Replacements in a minibinder against an Asgard DUF35 protein

The target was a DUF35 domain-containing protein from the Asgard archaea, and the sequence used may represent only one domain. Its site was a face of β-strands, where leucines lay among small polar residues, bordered by loops bearing prolines and aromatic side chains.

Target sequence: MSGDFMKESASRCSECDRTVYPPRAFCPYCGPAIDAVYEVELGSEGVILSYTVSQMPPDGFEPPLVLSLVETSSGASILCHGEESVIDSLEIGLSVRIHKGEDGLFHFTLK

Starting minibinder, 94 residues: QNNYVYDFKKAIEKLFELDADPDDPNSERDMEFIILIILQLIQQMPDEDYIPAYEIVKKEVESSSKRYREYGGKIIKSILKNASPEVREKILKL

Co-folded model of the target and the binder:
């Protein structure tokens, strides 16, 4: 567990070419068409689309809450948490590594 | 430079994807997290981005989901709050 990179799956729609995480039985954009969705790897790298640092996080999270929306190499968008130490490096377009932590949440780290 | 409107559209799409998965016990939490990101994007947008951003949200608010429409209202309020008076007036006429 510690130090290992977990593989995650996403689903892609052959009709609209969108990739969605977590993987779905049907494309939420095109509707239920069983033959249109197939499994792909989520990807372990991505680009920050947007981010925020919240000093007033919801219950269960300590401030500062560092959140990013990351577009993975597969094209899926996922929410990722970051460490306080990365705040000064954050920018839209930043290339990052992604992993699923022991807390069950996605995290991003600097390359 | 990246396009704030593109990033906003991607965030709105993620909000829709989360709303479309009623069986995920974490969807409400994650939607709240996406809202935090969306509100930050709105604060960073230049004035010319607010009309395109509004059009994206307006299109999605017409969806059938009550939960999604509630979040759409919050997003529209933030756009109106941050837009210049001129742009706000234009949005209110759309």
């Amino acid at each position: 567990m510690s130090g290992d990179f977990m593989k995650e799956s996403a689903s892609r729609c052959s009709e609209c070419d969108r990739t969605v995480y977590p993987p779905r039985a049907f494309c939420p954009y095109c509707g239920p068409a069983i033959d249109a969705v197939y499994e792909v790897e989520l990807g372990s790298e991505g680009v920050i689309l947007s981010y925020t640092v919240s000093q007033m996080p919801p219950d269960g999270f300590e401030p500062p809450l560092v959140l990013s929306l990351v577009e993975t190499s597969s094209g899926a968008s996922i929410l990722c948490h970051g460490e306080e130490s990365v705040i000064d490096s954050l920018e839209i377009g930043l290339s990052v590594r992604i992993h699923k932590g022991e807390d069950g949440l996605f995290h991003f780290t600097l390359k | 430079q990246n396009n704030y409107v593109y990033d906003f559209k991607k965030a709105i799409e993620k909000l829709f994807e989360l709303d479309a998965d009623p069986d995920d016990p974490n969807s409400e939490r994650d939607m709240e997290f996406i809202i935090l990101i969306i509100l930050q994007l709105i604060q960073q947008m230049p004035d010319e981005d607010y009309i395109p951003a509004y059009e994206i949200v307006k299109k999605e608010v017409e969806s059938s989901s009550k939960r999604y429409r509630e979040y759409g209202g919050k997003i529209i309020k933030s756009i109106l709050k941050n837009a210049s008076p001129e742009v706000r007036e234009k949005i209110l006429k759309l």

All structures and binding outcomes here came from computation, and none was measured. Each mutant was made from the best design so far, called the baseline. Replacements were always in the binder, and the partners they touched belonged to the target.

(1) In D21M/D30Q/I37L, the original D21 had formed a salt bridge with target R24, while on helix 2, D30 touched target L79 and I37 lay against S50, T52 and L67 to L69. With these replacements, predicted affinity was preserved and the baseline stood. The binder shifted: M21 met target F26, Q30 hydrogen-bonded to the L79 backbone, and L37 touched Y51, T52 and L79. Lost salt bridges from binder K10 and E13 may have offset the gains.

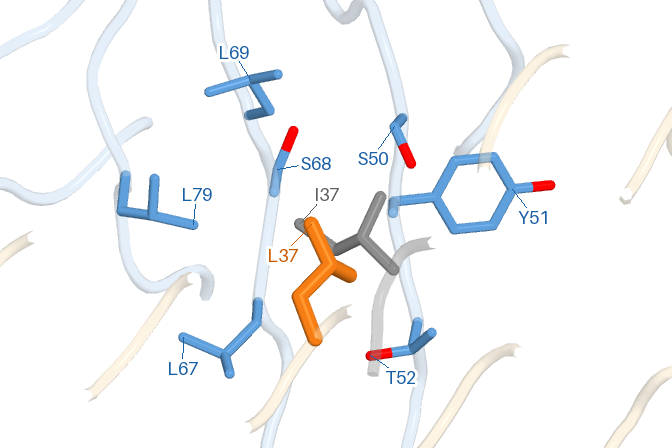
I37L near target T52, L67 and L79, with the old side chain gray, the new one orange and target residues blue. Here and below, any dashes link polar atoms that lie close in one sampled model; some don't hold up in repeat predictions, and the text doesn't count them.

(2) E13P/D30G/L36Q replaced the helix 1 glutamate paired with target R18, the aspartate on target L79, and a leucine grazing T52, S54 and L67. Engineered into the baseline, it greatly loosened predicted binding. The binder could not be placed reliably. Proline and glycine both disfavor helices and may have destabilized the binding face.

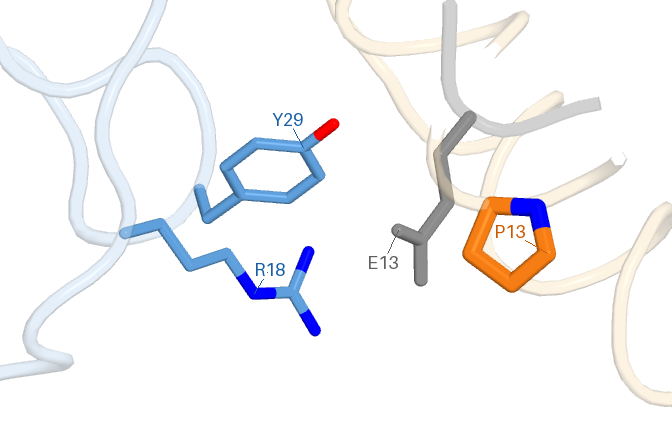
E13P beside target R18 and Y29.

(3) N2F/Y6D/F33Y altered N2, which had no steady partner, Y6, which brushed target L49 and E71, and F33, seated among target P58, F61, L65, L67, L79 and H81. Relative to the baseline, it was modelled as a poorer binder. F2 reached target I92, but D6 held no contact and Y33 lost P58 and L65. A hydroxyl may have suited this largely apolar patch badly, although its effect was not isolated.

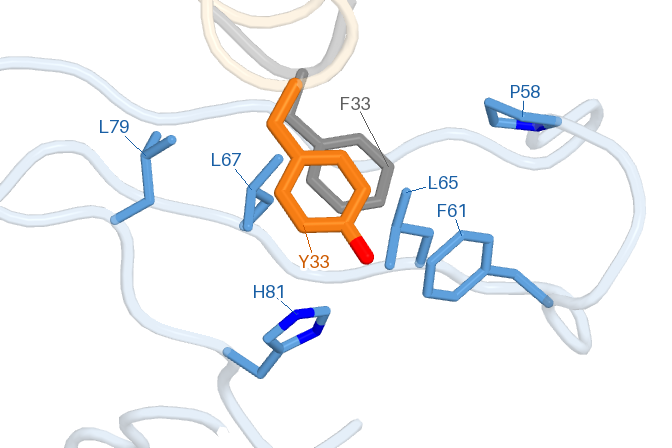
F33Y among target P58, F61, L65 and L67.

(4) F33L/Y68L changed the same helix 2 phenylalanine and a helix 4 tyrosine outside the interface. For predicted binding the pair was beneficial, and it became the baseline. L33 kept target P58, F61, L67 and L79, and binder L36 gained P58, while L68 stayed out of contact. Leucine may have fitted the patch more easily, but an effect of Y68L on the fold remained possible.

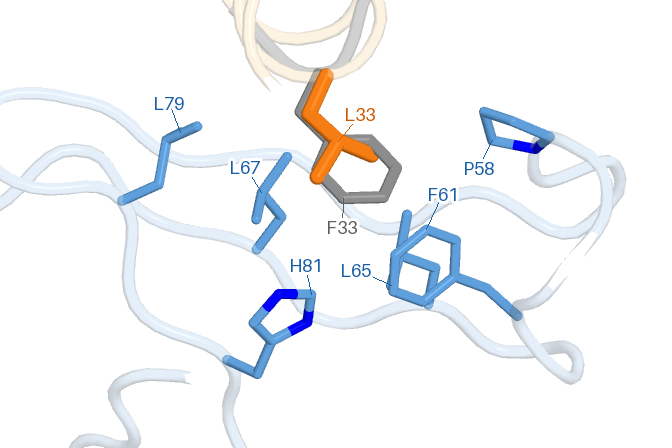
F33L among target P58, F61, L67 and L79.

(5) D7A/S27A/I34A trimmed D7, which lay on target L49, the uninvolved S27, and I34, which lay on target L79. Computed affinity climbed, and this mutant became the baseline. A7 retained L49 and binder Y6 settled against target L49 and E71, although binder positions 30, 33 and 34 eased away from L79. Removing a charge beside a leucine plausibly helped, but the credit could not be divided.

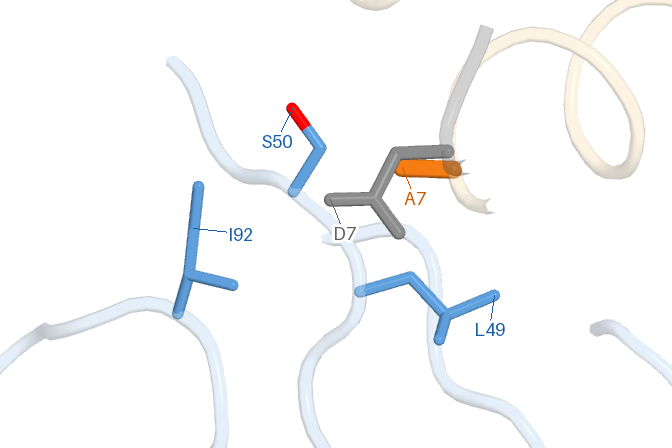
D7A near target L49, S50 and I92.

(6) D21M/D30Q replaced the loop aspartate, now touching target R24 without a salt bridge, and the aspartate skimming target L79. Introduced into the baseline, it preserved predicted binding and was not kept. M21 lay against target P22 and R24, and Q30 against L79, while binder L33 lost P58. The changes may have cancelled out.

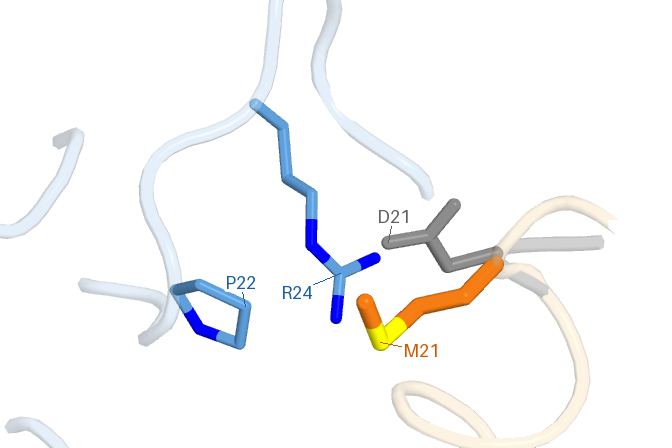
D21M beside target P22 and R24.

(7) D21M/D30Q/I37L repeated that pair and also replaced I37, then against target S50, Y51, L67 and S68. It made a poorer predicted binder than the baseline. L37 gained target T52 and L69 but lost S50. Comparison with mutant 6 implicated the leucine, perhaps because β-branched isoleucine fitted better. The cost depended on context, since the same replacements had been neutral in the starting design.

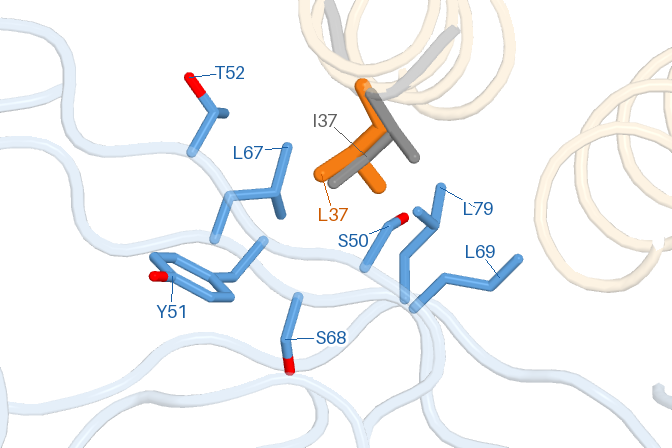
I37L against target S50, Y51, T52 and L69.

(8) Y6V/K14Y/A34F affected Y6, hydrogen-bonded to target E71, K14, bonded to the backbone of target Y21 and S77, and A34, scarcely touching L79. In the prediction it was severely detrimental. V6 lost contact, F34 met target L69, and Y14 lay across L69 and S77 to L79 without the backbone bonds. Added bulk probably could not substitute for lysine's ammonium group, a good donor to backbone carbonyls.

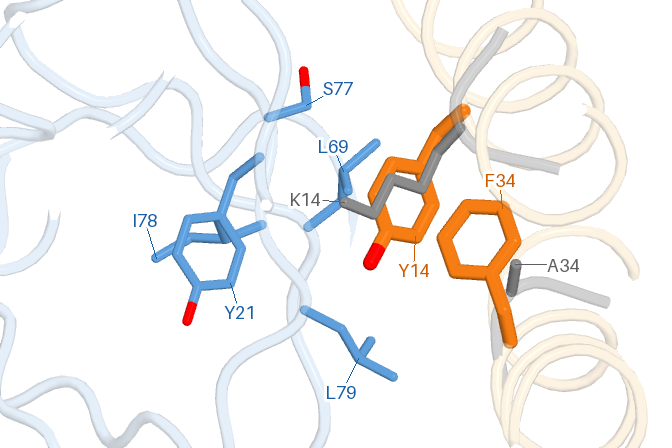
K14Y and A34F near target Y21, L69, S77 and L79.

(9) K14Y/L33R exchanged that lysine and the leucine on target P58, F61 and L67. Expected affinity fell. Y14 again lacked the backbone bonds, and R33 hydrogen-bonded to target H81 but left P58. Either the missing lysine or a charge in an apolar patch could have been responsible.

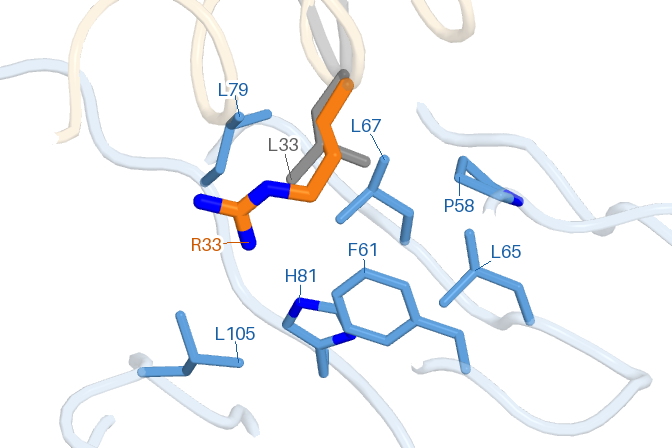
L33R among target P58, F61, L67 and H81.

(10) Y4E/S64K replaced a helix 1 tyrosine resting on target I92 and a loop serine with no steady partner. It left modelled binding about the same, and the baseline was retained. Neither new residue engaged the target, which suggested that the I92 contact was dispensable.

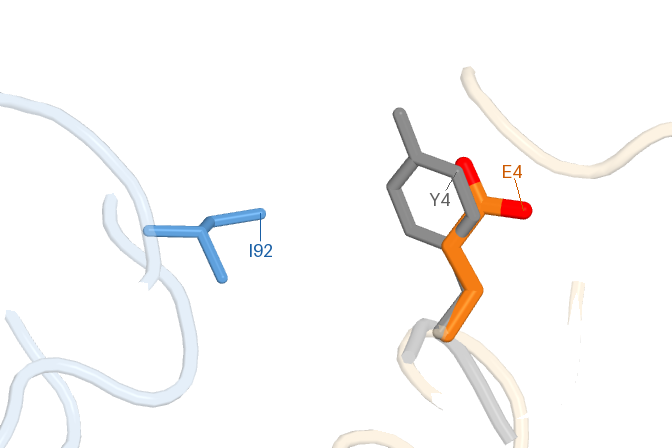
Y4E beside target I92.

(11) N26E/L36I changed helix 2 at N26, which had no lasting contact, and L36, which touched target P58. Compared with the baseline, the mutant was predicted to bind less well. I36 kept P58 and E26 found no partner, but binder L33 lost P58 and D21 lost R24. Branching nearer the backbone at position 36 may have disturbed neighboring packing.

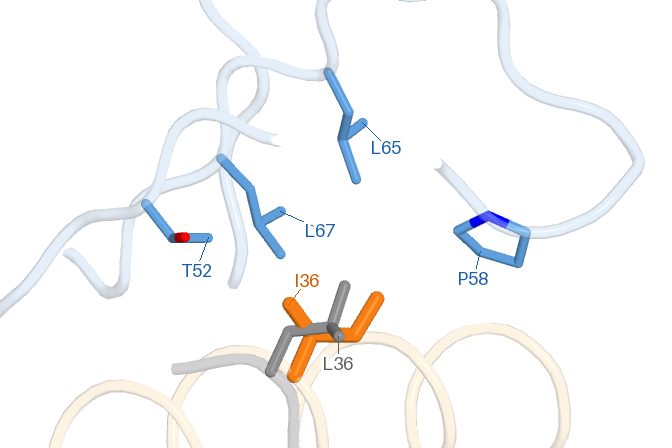
L36I near target T52, P58, L65 and L67.

(12) Y6K/F8I/D21L replaced the tyrosine on target L49 and E71, a phenylalanine outside the interface, and the aspartate on target R24. Its effect on computed binding was detrimental. L21 touched target P22 and R24, but K6 formed no salt bridge with E71, and binder Y4 and A7 lost their contacts. The start of helix 1 may have loosened through loss of the tyrosine or altered packing around position 8.

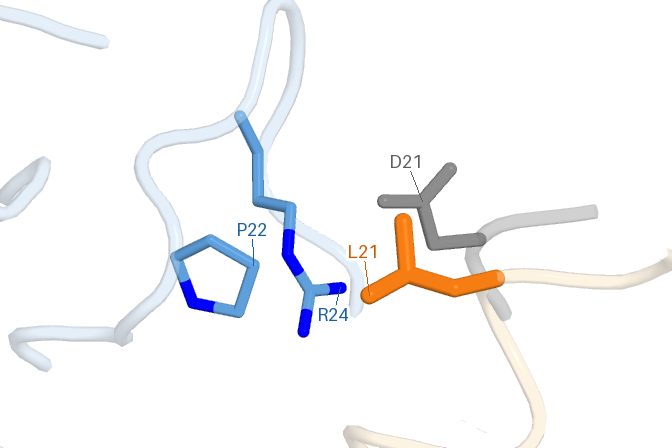
D21L beside target P22 and R24.

(13) D21M/N26E again changed the aspartate on target R24 and the unpartnered asparagine. Predicted affinity held level, and the baseline stayed. M21 added target P22, E26 remained free, and binder L33 lost P58. This tolerance pointed to L36I as the likelier cause in mutant 11, and suggested that the lost L33 contact alone did not explain that result.

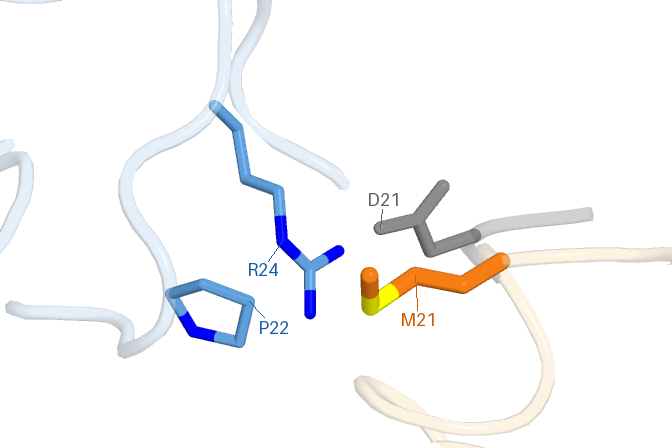
D21M with target P22 and R24.

(14) A11I/I37V enlarged an alanine grazing target L69 and shortened the isoleucine on target S50, Y51, L67 and S68. Built into the baseline, it preserved expected binding and was not carried forward. I11 rested on L69, while V37 kept S50 and L67. Valine's β-branch may have sufficed, or a gain at one position balanced a loss at the other.

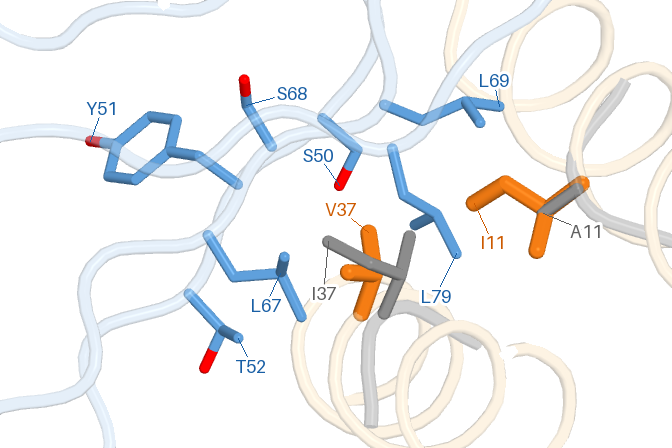
I37V and A11I near target S50, L67 and L69.

(15) K10Y/E13K/K14T replaced K10 and E13, salt-bridged to target E71 and R18 respectively, and the backbone-binding K14. Relative to the baseline, it was a far poorer binder in the model. Y10 hydrogen-bonded to E71 and T14 to target S77, but the salt bridges and backbone bonds were gone, and K13 sat near the positive R18. Lost charge complementarity probably contributed.

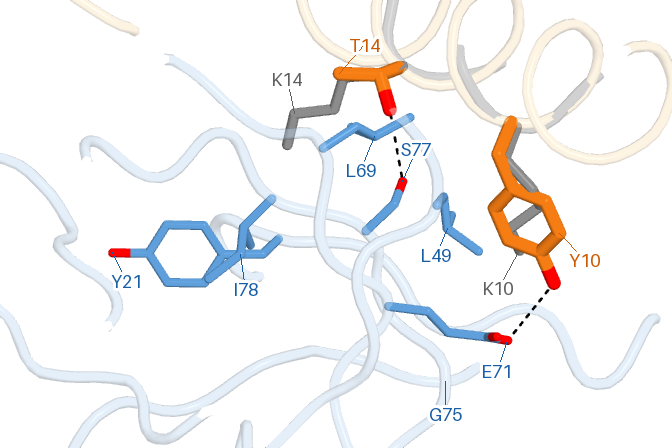
K10Y and K14T near target Y21, L49, E71 and S77.

(16) E17D/L36Y shortened E17, which touched target V20 and hydrogen-bonded to R24 and Y29, and enlarged the leucine on target P58. For predicted binding it was strongly detrimental. D17 kept V20 and R24 but lost Y29. Y36 moved to target T52 and S54, and binder L33 also left P58. Aspartate was probably too short to reach Y29, though the tyrosine could have shared the blame.

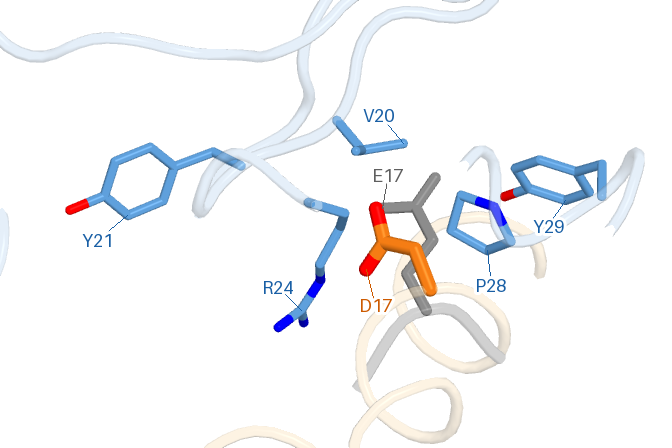
E17D among target V20, R24 and Y29.

(17) K10H/K14V/I37S replaced the lysine paired with target E71, the lysine bonded to target Y21 and S77, and the isoleucine lying across the strands. Modelled affinity dropped. H10 hydrogen-bonded to S77 but lacked the salt bridge, V14 merely touched S77, and S37 bonded to target S50 without the former packing. The new hydrogen bonds apparently did not repay these losses.

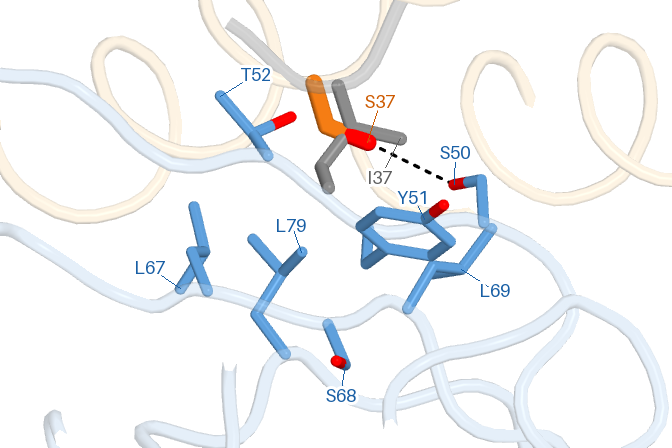
I37S near target S50, Y51, L67 and S68.

The best design was mutant 5, which carried D7A/S27A/F33L/I34A/Y68L. It was predicted to bind far better than the starting design, with a confidently modelled interface.

Final sequence: QNNYVYAFKKAIEKLFELDADPDDPNAERDMELAILIILQLIQQMPDEDYIPAYEIVKKEVESSSKRLREYGGKIIKSILKNASPEVREKILKL

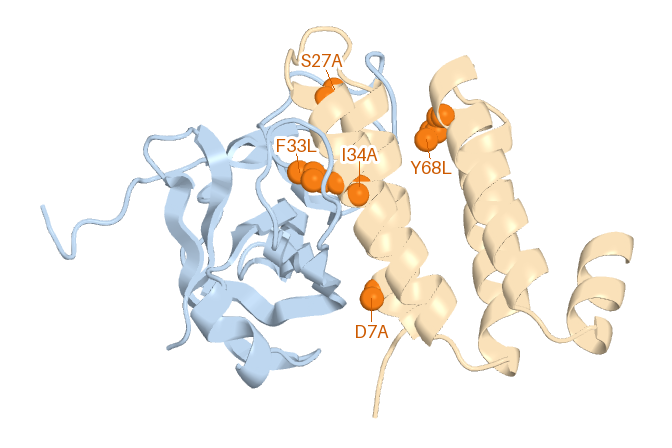
The final complex, with the target pale blue, the binder pale orange and side chains differing from the start as orange spheres.

Overall, the predictions favored long, charged side chains along binder helix 1: K10 for target E71, E13 for R18, K14 for the Y21 and S77 backbone, and E17 for R24 and Y29. Beside them, binder Y6 and a small A7 covered target L49, and F16 lay on P28 and Y29. On helix 2 they favored medium aliphatic residues, with leucines at 33 and 36 toward the target's P58 loop and a β-branched residue at 37 over S50 and L67. Binder positions 4, 21, 26 and 30 tolerated some change. Because replacements came in groups, most single-position preferences remained inferences. The changes to avoid appeared to be helix breakers in the binding face, loss of Y6 or K14, charge reversal at 13, shortening at 17, and polar side chains at 33 or 37.